The target is a phage tail assembly protein from Bradyrhizobium, possibly just one domain of it.

Target sequence: MSDTKFKLSKALQTHSGEVSELTLKEPTARLFVAHGEPFKIRVITNADESQNVEYDFDNAKMVKFLAGMVEPKVDDLIIGGLRASDYLSLRMRAAEVIIGITGTDPTQPSAA

Starting nanobody (numbered sequentially, like the target): EVQLVESGGGLVQAGGSLRLSCVASGIDHMSPEMAWYRQPPGNERDWVATIFGRLTLYADSVKGRFTVSRDNAKNTLYLQMNSLEPEDTATYYCWDNLRKIWGQGTLVTVSS

Predicted complex (target, then binder):
């Protein structure tokens, strides 16, 4: 079970009461089929020749993914009401979960 | 508090090998993107390698000799350094690109 817990800095108010912690679940293929890719990855070559990766988030798709990934269940409108700092952190944690689905090779060196 | 601690440095003869480790603490998972940098004595910090999931990227000077890898279960990043040369002498640092934190460094000295 690959549950990722995320504590909110400001609790969400829902019909079921106050929520101060979300659990991120692995997305199903249905989320990708319905919404497409919630982010893209770019390799950046810096002036000093170093290379790193940057995310290019689609926030509209990301809120749809979060609504389908979190427990307790909150819809995308409630996700949109998060404090901005909580949203930005949560989307990064969700991206980490999504990447883990595609790159599960915990003890092997890179094949690149 | 998230901390990165490098180890495995030491004195080695030219042509030898070392494996460096970087253990991340204070988090459930390492960032998807981690990197190694090195600082030769009296010089600026140079990029060595980046790992993003299964993607690996290397500076030209180490390509074919160094291999970056990770073990997510142990929250550990590795750098396997083969065919070491005196110009590889440096303090090696682990870098978490998402969290923007450095490790404390581990010294590698390659003697001729």

All structures and effects here are computational: predictions, not laboratory measurements, decide every outcome.

We begin with F52W+G53V, in the binder's CDR2. F52 lies against target I41, V53, Y55 and I99, while G53 has no steady partner. As a result of these mutations, predicted affinity increases. In a shifted pose, W52 keeps those neighbors and hydrogen-bonds to target Y55, and the new valine grazes target I99. Tryptophan offers a broader ring and an NH donor, which may explain the gain, though the valine could contribute. This variant becomes the template, the design on which further mutations are made.

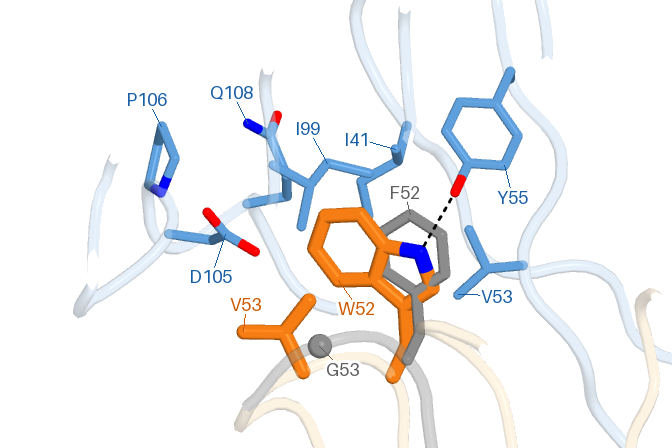
F52W+G53V near target I41, V53, Y55 and I99, with old side chains gray, new ones orange and target residues blue. Dashes in these pictures mark polar contacts in a single prediction; a bond that most other predictions lack is treated as absent in the text.

Next is P32V+E33D+R54G. In CDR1, P32 rests on target E96 and I99, and E33 touches target N52 and hydrogen-bonds to the backbone of target V53. R54, in CDR2, brushes target T107. The predicted consequence for complex formation is a loss. No reliable pose emerges; perhaps aspartate is too short to reach the backbone. The template stays.

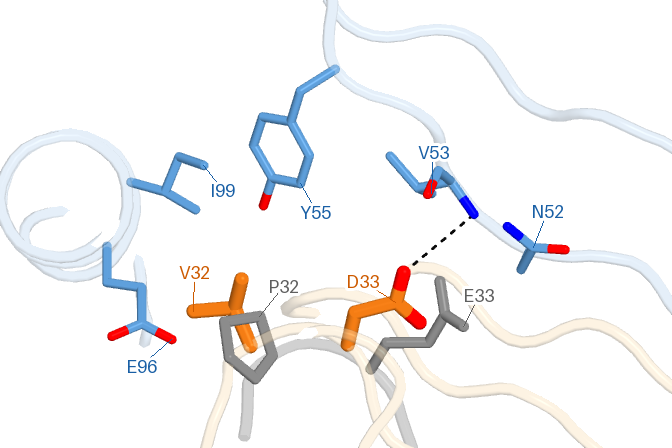
P32V+E33D with target N52, V53, E96 and I99.

E33Q+W52F+L98F alters that backbone-bonding glutamate, the tryptophan bonded to target Y55, and a CDR3 leucine lying on target M92. Looking at this set, the predicted binding verdict is neutral. Q33 keeps the backbone bond and adds packing on target V53, while F98 still meets target M92. However, F52 cannot make tryptophan's hydrogen bond, and P32 leaves target I99. Gains and losses may cancel, and the template is unchanged.

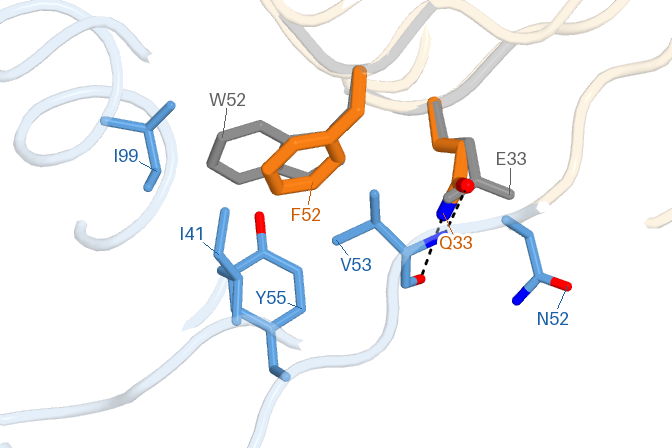
W52F+E33Q near target I41, N52, V53, Y55 and I99, with the old binder laid onto the new pose.

P32V+E33L replaces the proline on target E96 and I99 and the glutamate bonded to target V53. With these mutations, predicted affinity decreases sharply, and no dependable pose is found. Leucine's side chain cannot hydrogen-bond, and valine may fit poorly in proline's place. Neither is kept.

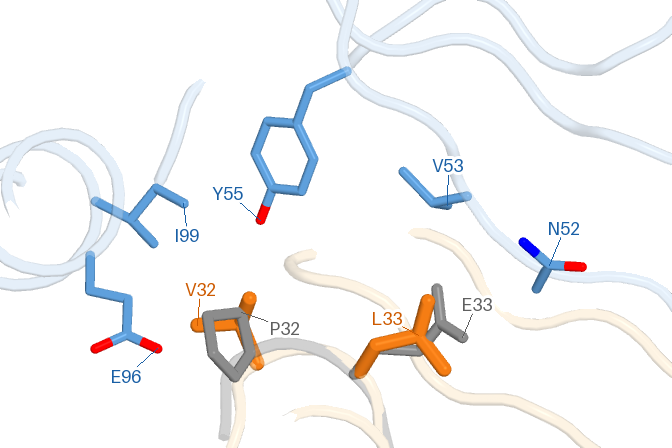
P32V+E33L, laid onto the template's pose, with target N52, V53, E96 and I99.

Now take E33Q alone, at the residue touching target N52 and the backbone of target V53. For complex formation, the computed consequence is a gain. Q33 preserves both interactions and also packs against target V53. Glutamine has glutamate's reach without its charge, so it is probably cheaper to bury, and its amide can both donate and accept hydrogen bonds. E33Q joins the template.

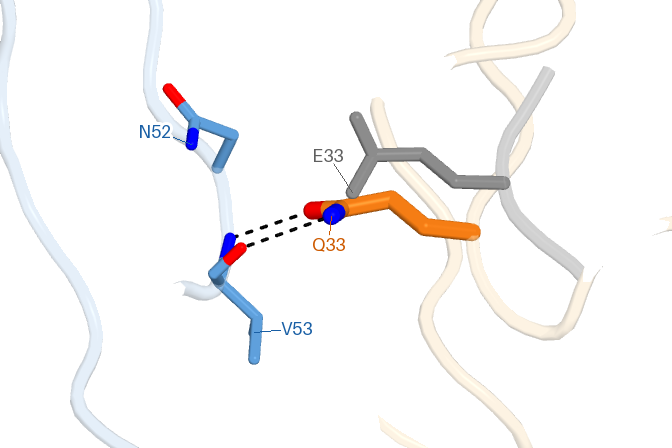
E33Q beside target N52 and V53.

In H29F+W52F, the CDR1 histidine starts out hydrogen-bonded to target E96 and touching target I101 and T102, while W52 bonds to target Y55. The predicted verdict on binding is strongly unfavorable. The pose shifts, F29 lies on target R93 instead, and F52 loses target Y55 altogether. Trading two hydrogen-bonding rings for nonpolar ones is a plausible cause. We keep the template.

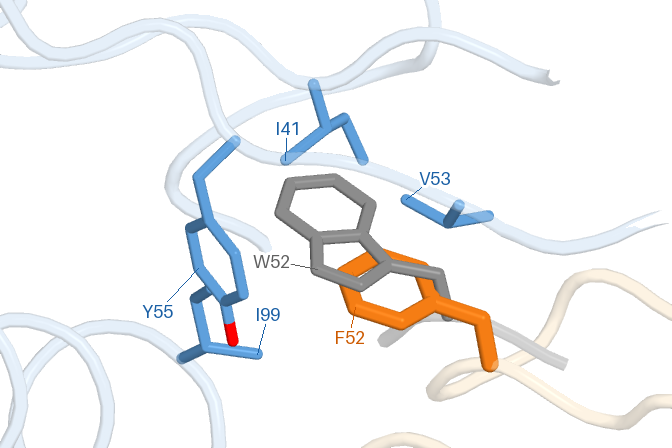
W52F with target I41, V53, Y55 and I99.

H29Q+W52F+V53G changes the same two residues, plus the binder valine that now packs on target I99 and I101. As a result, modelled affinity falls steeply. Q29 finds no steady partner, F52 lacks the bond to target Y55, and G53 only skims target I99. P32 and L98 also lose packing, suggesting that the binder sits less snugly across several loops. The variant is dropped.

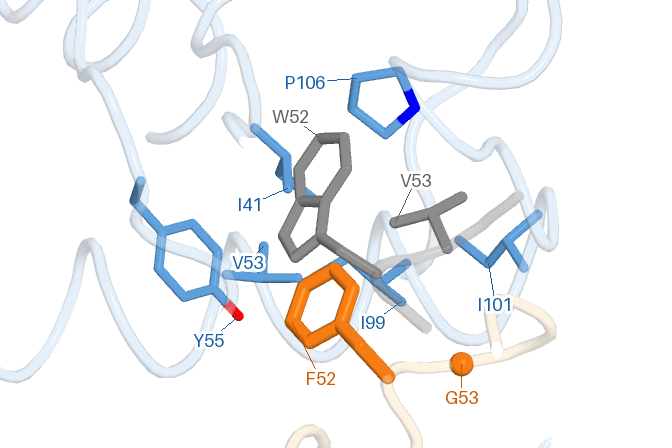
W52F+V53G near target I41, V53, Y55, I99 and I101.

I51S+L57S acts on CDR2, where I51 has no steady target contact and L57 lies against target V43 and Q51. The expected effect on complex formation is a large loss, with no trustworthy pose. Serine cannot cover the surface that leucine does, and I51 may support the loop from within. The template stands.

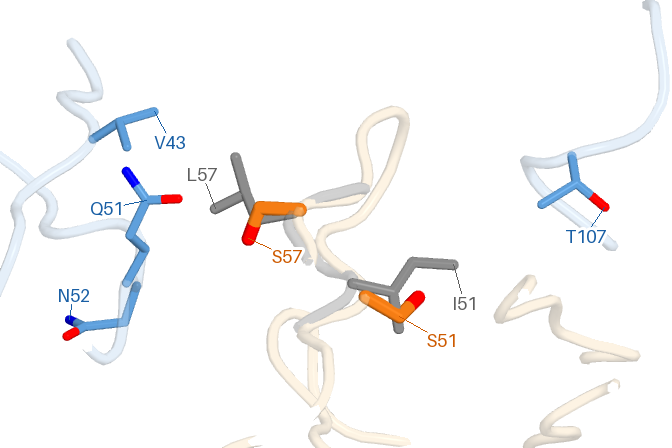
L57S+I51S, laid onto the template's pose, with target V43, Q51 and N52.

Consider S31T+P32A in CDR1. S31 grazes target I101, and P32 packs on target E96, I99 and I101. Looking at this pair, the predicted verdict is favorable. T31 brushes target E96, while A32 retains target I99 and hydrogen-bonds to target E96 through its own backbone. Proline has no backbone NH, so freeing that donor is a likely benefit. In the shifted pose, L98 also reaches target E96, though H29 loses its bond there and W52 loses its packing on target Y55. Both mutations enter the template.

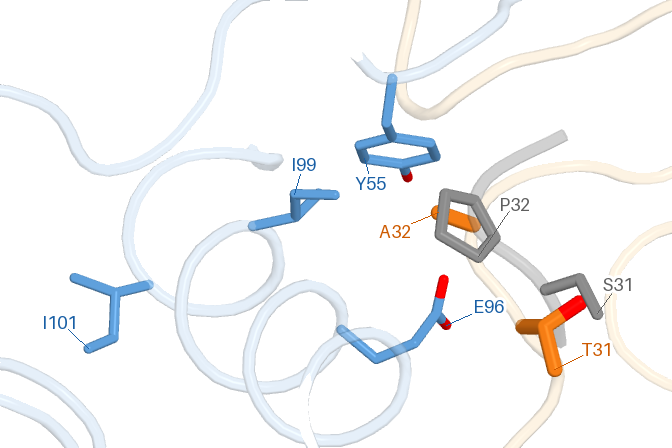
P32A+S31T near target Y55, E96, I99 and I101.

D28H replaces a CDR1 aspartate with no steady target contact. Following this mutation, predicted affinity holds. H28 finds no partner either, and the pose adjusts: H29 meets target I101, W52 regains packing on target Y55, and A32 leaves target I99. These exchanges apparently balance, and D28 remains.

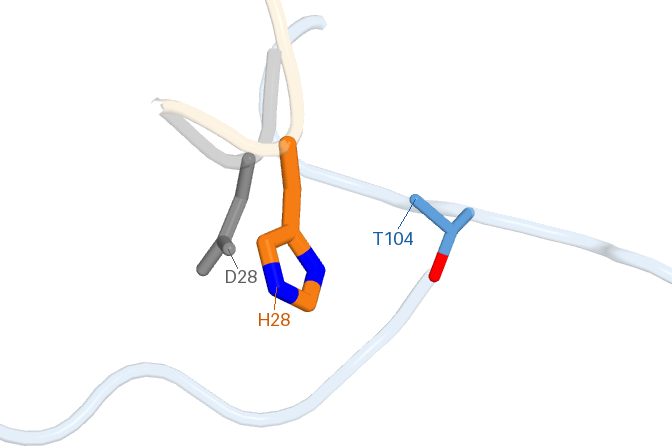
D28H with target T104, the old binder laid onto the new pose.

A32M+Q33I+L57I alters the alanine bonded to target E96, the glutamine bonded to target V53, and the leucine on target V43 and Q51. The modelled consequence for the complex is a heavy loss, and the binder cannot be placed with confidence. Methionine may crowd alanine's site, and isoleucine at 33 forfeits the side-chain hydrogen bond. None is carried forward.

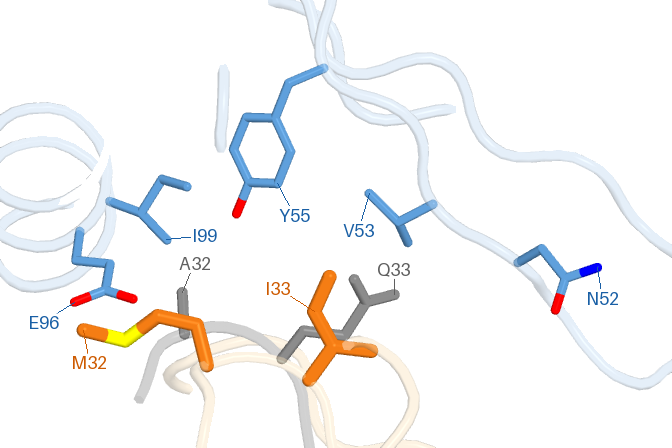
A32M+Q33I with target N52, V53, E96 and I99.

In T50F+L55F, both in CDR2, the original threonine hydrogen-bonds to the backbone of target Q51, and the leucine lightly touches target V43 and V53. Here the computed binding verdict is very unfavorable, with no convincing pose. A ring at 50 removes the hydroxyl and probably needs more room than this site offers, though L55F may share the blame. The template is retained.

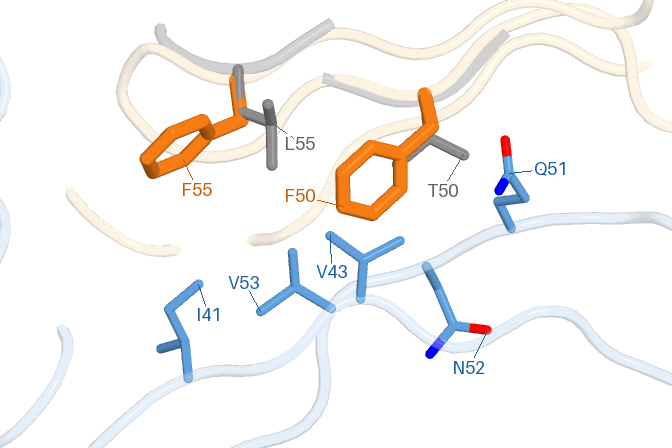
L55F+T50F, laid onto the template's pose, near target V43, Q51 and V53.

R54I+Y58S+L98Y comes next. R54 now packs on target T104 and forms a salt bridge with target D105, Y58 grazes target Q51, and L98 lies on target M92 and E96. As a result of these mutations, predicted affinity decreases. I54 has no steady contact, S58 still grazes target Q51, and Y98 keeps only target M92. The lost salt bridge and reduced packing are both plausible causes, and the variant is set aside.

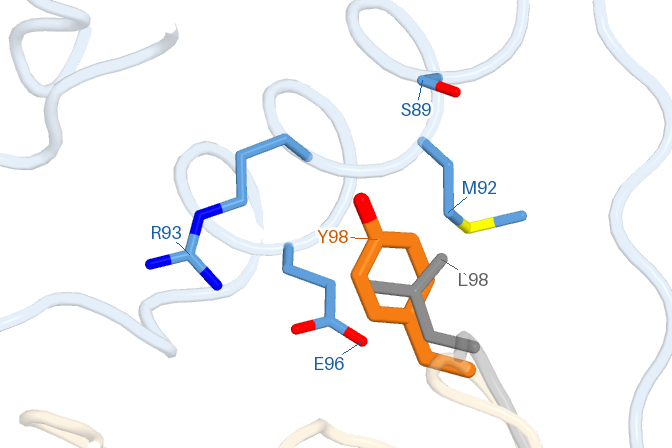
L98Y near target M92, R93 and E96.

A32D+R99G changes the alanine against target E96 and I99 and a CDR3 arginine close to the like-charged target R93. The predicted consequence for complex formation is a large loss. Neither new residue holds a contact, and L98 loses both its partners, although CDR2 gains some contacts. Aspartate at 32 is probably repelled by target E96. We stay with the template.

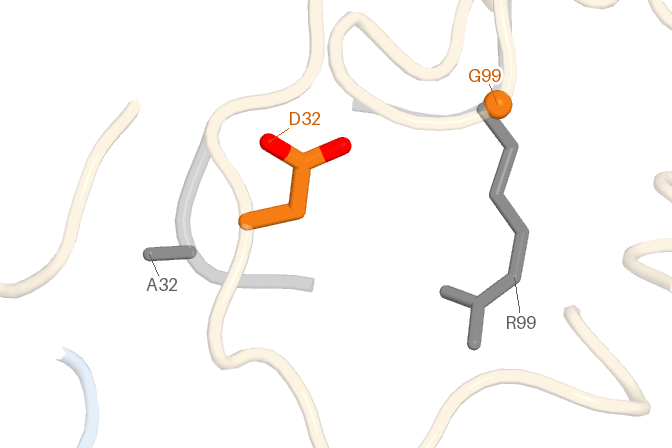
A32D+R99G, the old binder laid onto the new pose, with no target residue close enough to draw.

With T31H+Q33F+R99E, the residues replaced are the threonine brushing target E96, the glutamine bonded to target V53, and the arginine near target R93. The expected binding verdict is strongly unfavorable, and no reliable pose forms. Glutamate might complement target R93, but phenylalanine at 33 adds bulk and cannot make the backbone bond, which may outweigh any benefit. The template stays.

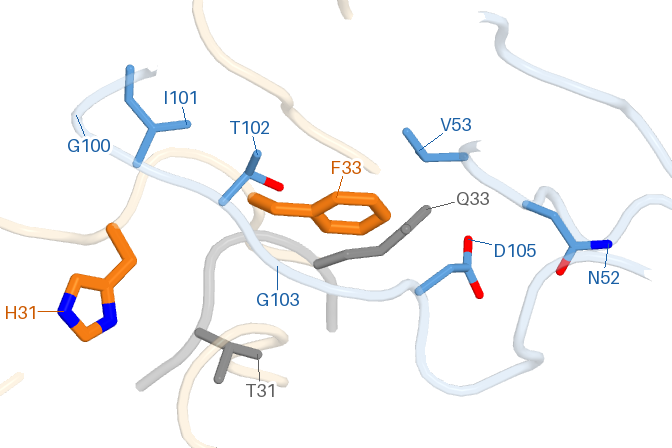
Q33F+T31H near target N52, V53, I101 and T102.

H29F+W52F returns on the current template, where H29 has no steady contact and W52 still bonds to target Y55. With this pair, computed affinity drops sharply. F29 gains no partner, F52 lacks the hydrogen bond, and A32 loses target E96 and I99 as the pose shifts. Since H29 had little to lose, suspicion falls on W52F, although it was tolerated alongside E33Q+L98F. The template keeps both residues.

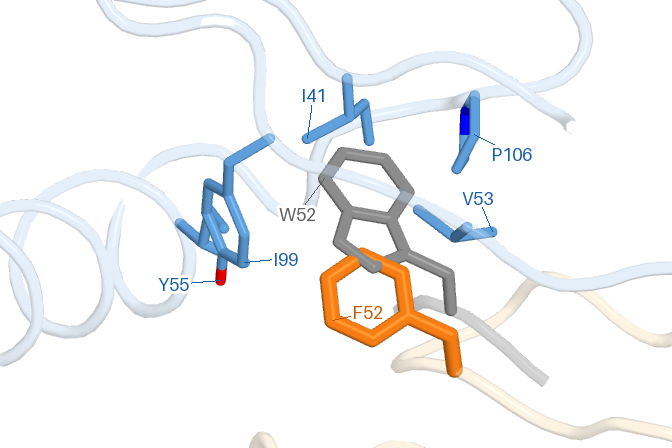
W52F among target I41, V53, Y55 and I99.

R54L+R99S removes two arginines, one paired with target D105 and one near target R93. For the complex, the predicted consequence is a severe loss, leaving no dependable pose. Leucine cannot form the salt bridge, and relieving the repulsion at 99 apparently does not compensate. Neither mutation is adopted.

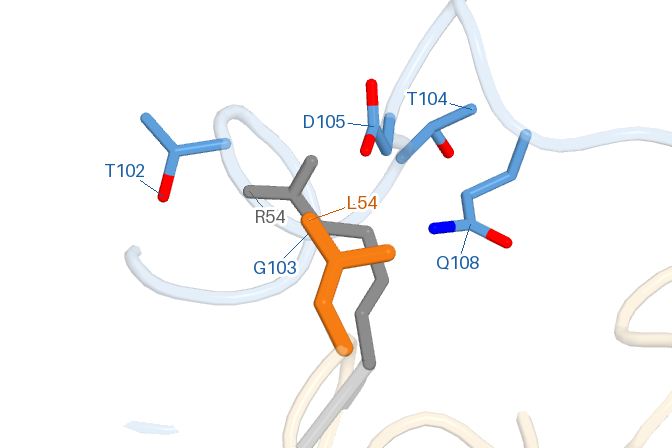
R54L, laid onto the template's pose, near target T104 and D105.

W52I+R99Q replaces the tryptophan on target I41, V53, Y55 and I99, along with the arginine near target R93. Looking at these mutations, the modelled verdict is very unfavorable. I52 reaches only target V53, Q99 has no steady partner, and the shifted pose breaks Q33's backbone bond. Isoleucine is probably too small to span this hydrophobic patch. The template is unchanged.

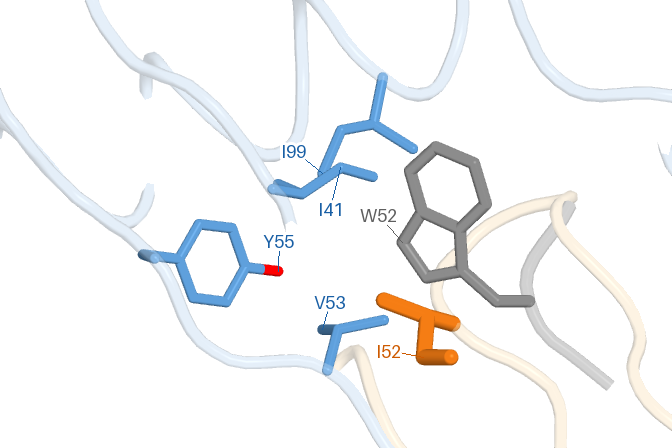
W52I with target I41, V53, Y55 and I99.

T31S+N97F+R99W changes the threonine grazing target E96, a CDR3 asparagine without steady contacts, and the arginine near target R93. As a result, predicted affinity increases. S31 still grazes target E96, F97 and T50 both gain packing on target N52, and W99 lies against target R93. Tryptophan removes the repulsion and may add a cation–π interaction, but its share cannot be separated from that of F97. This variant becomes the template.

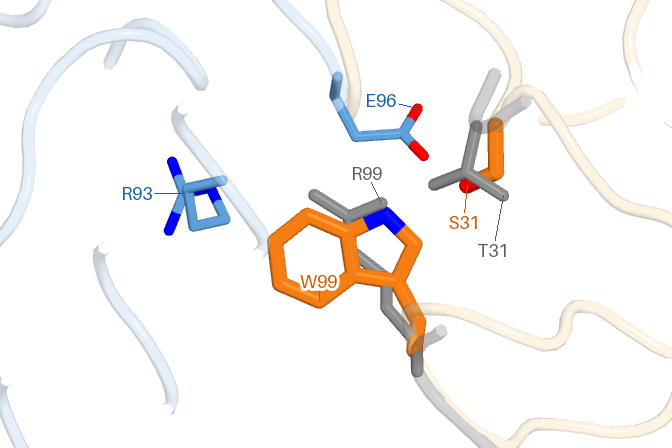
R99W+T31S near target R93 and E96.

That template is the best design overall. It carries P32A+E33Q+F52W+G53V+N97F+R99W, has a confidently modelled interface, and is predicted to bind far better than the start.

Final sequence: EVQLVESGGGLVQAGGSLRLSCVASGIDHMSAQMAWYRQPPGNERDWVATIWVRLTLYADSVKGRFTVSRDNAKNTLYLQMNSLEPEDTATYYCWDFLWKIWGQGTLVTVSS

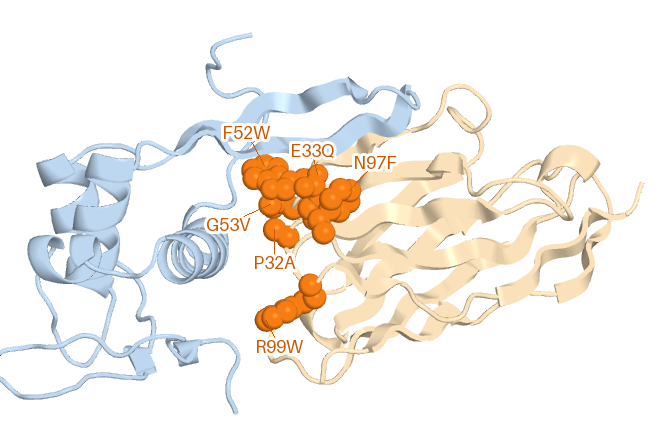
The final complex, target pale blue and binder pale orange, with side chains that differ from the start as orange spheres.

Along the target's strands, the predictions favor tryptophan at binder position 52, covering target I41, V53, Y55 and nearby I99 while bonding to Y55. They favor glutamine at 33 and threonine at 50 for hydrogen bonds to the target backbone at V53 and Q51. Binder W47, L57 and F97 supply hydrophobic packing around target V43 and S50 to N52.

On the helical side, they favor a small residue with a free backbone NH at 32 facing target E96, leucine at 98 on target M92 and E96, and an aromatic ring at 99 against target R93. In the final model, binder D28 and H29 also hydrogen-bond to the target's N-terminal loop.

The predictions argue against bulk or negative charge at 32, short or nonpolar side chains at 33, a ring at 50, smaller residues at 52, serine at 57 and removing the arginine at 54. These cautions come from combined mutations, so each is less certain than the isolated benefit of E33Q.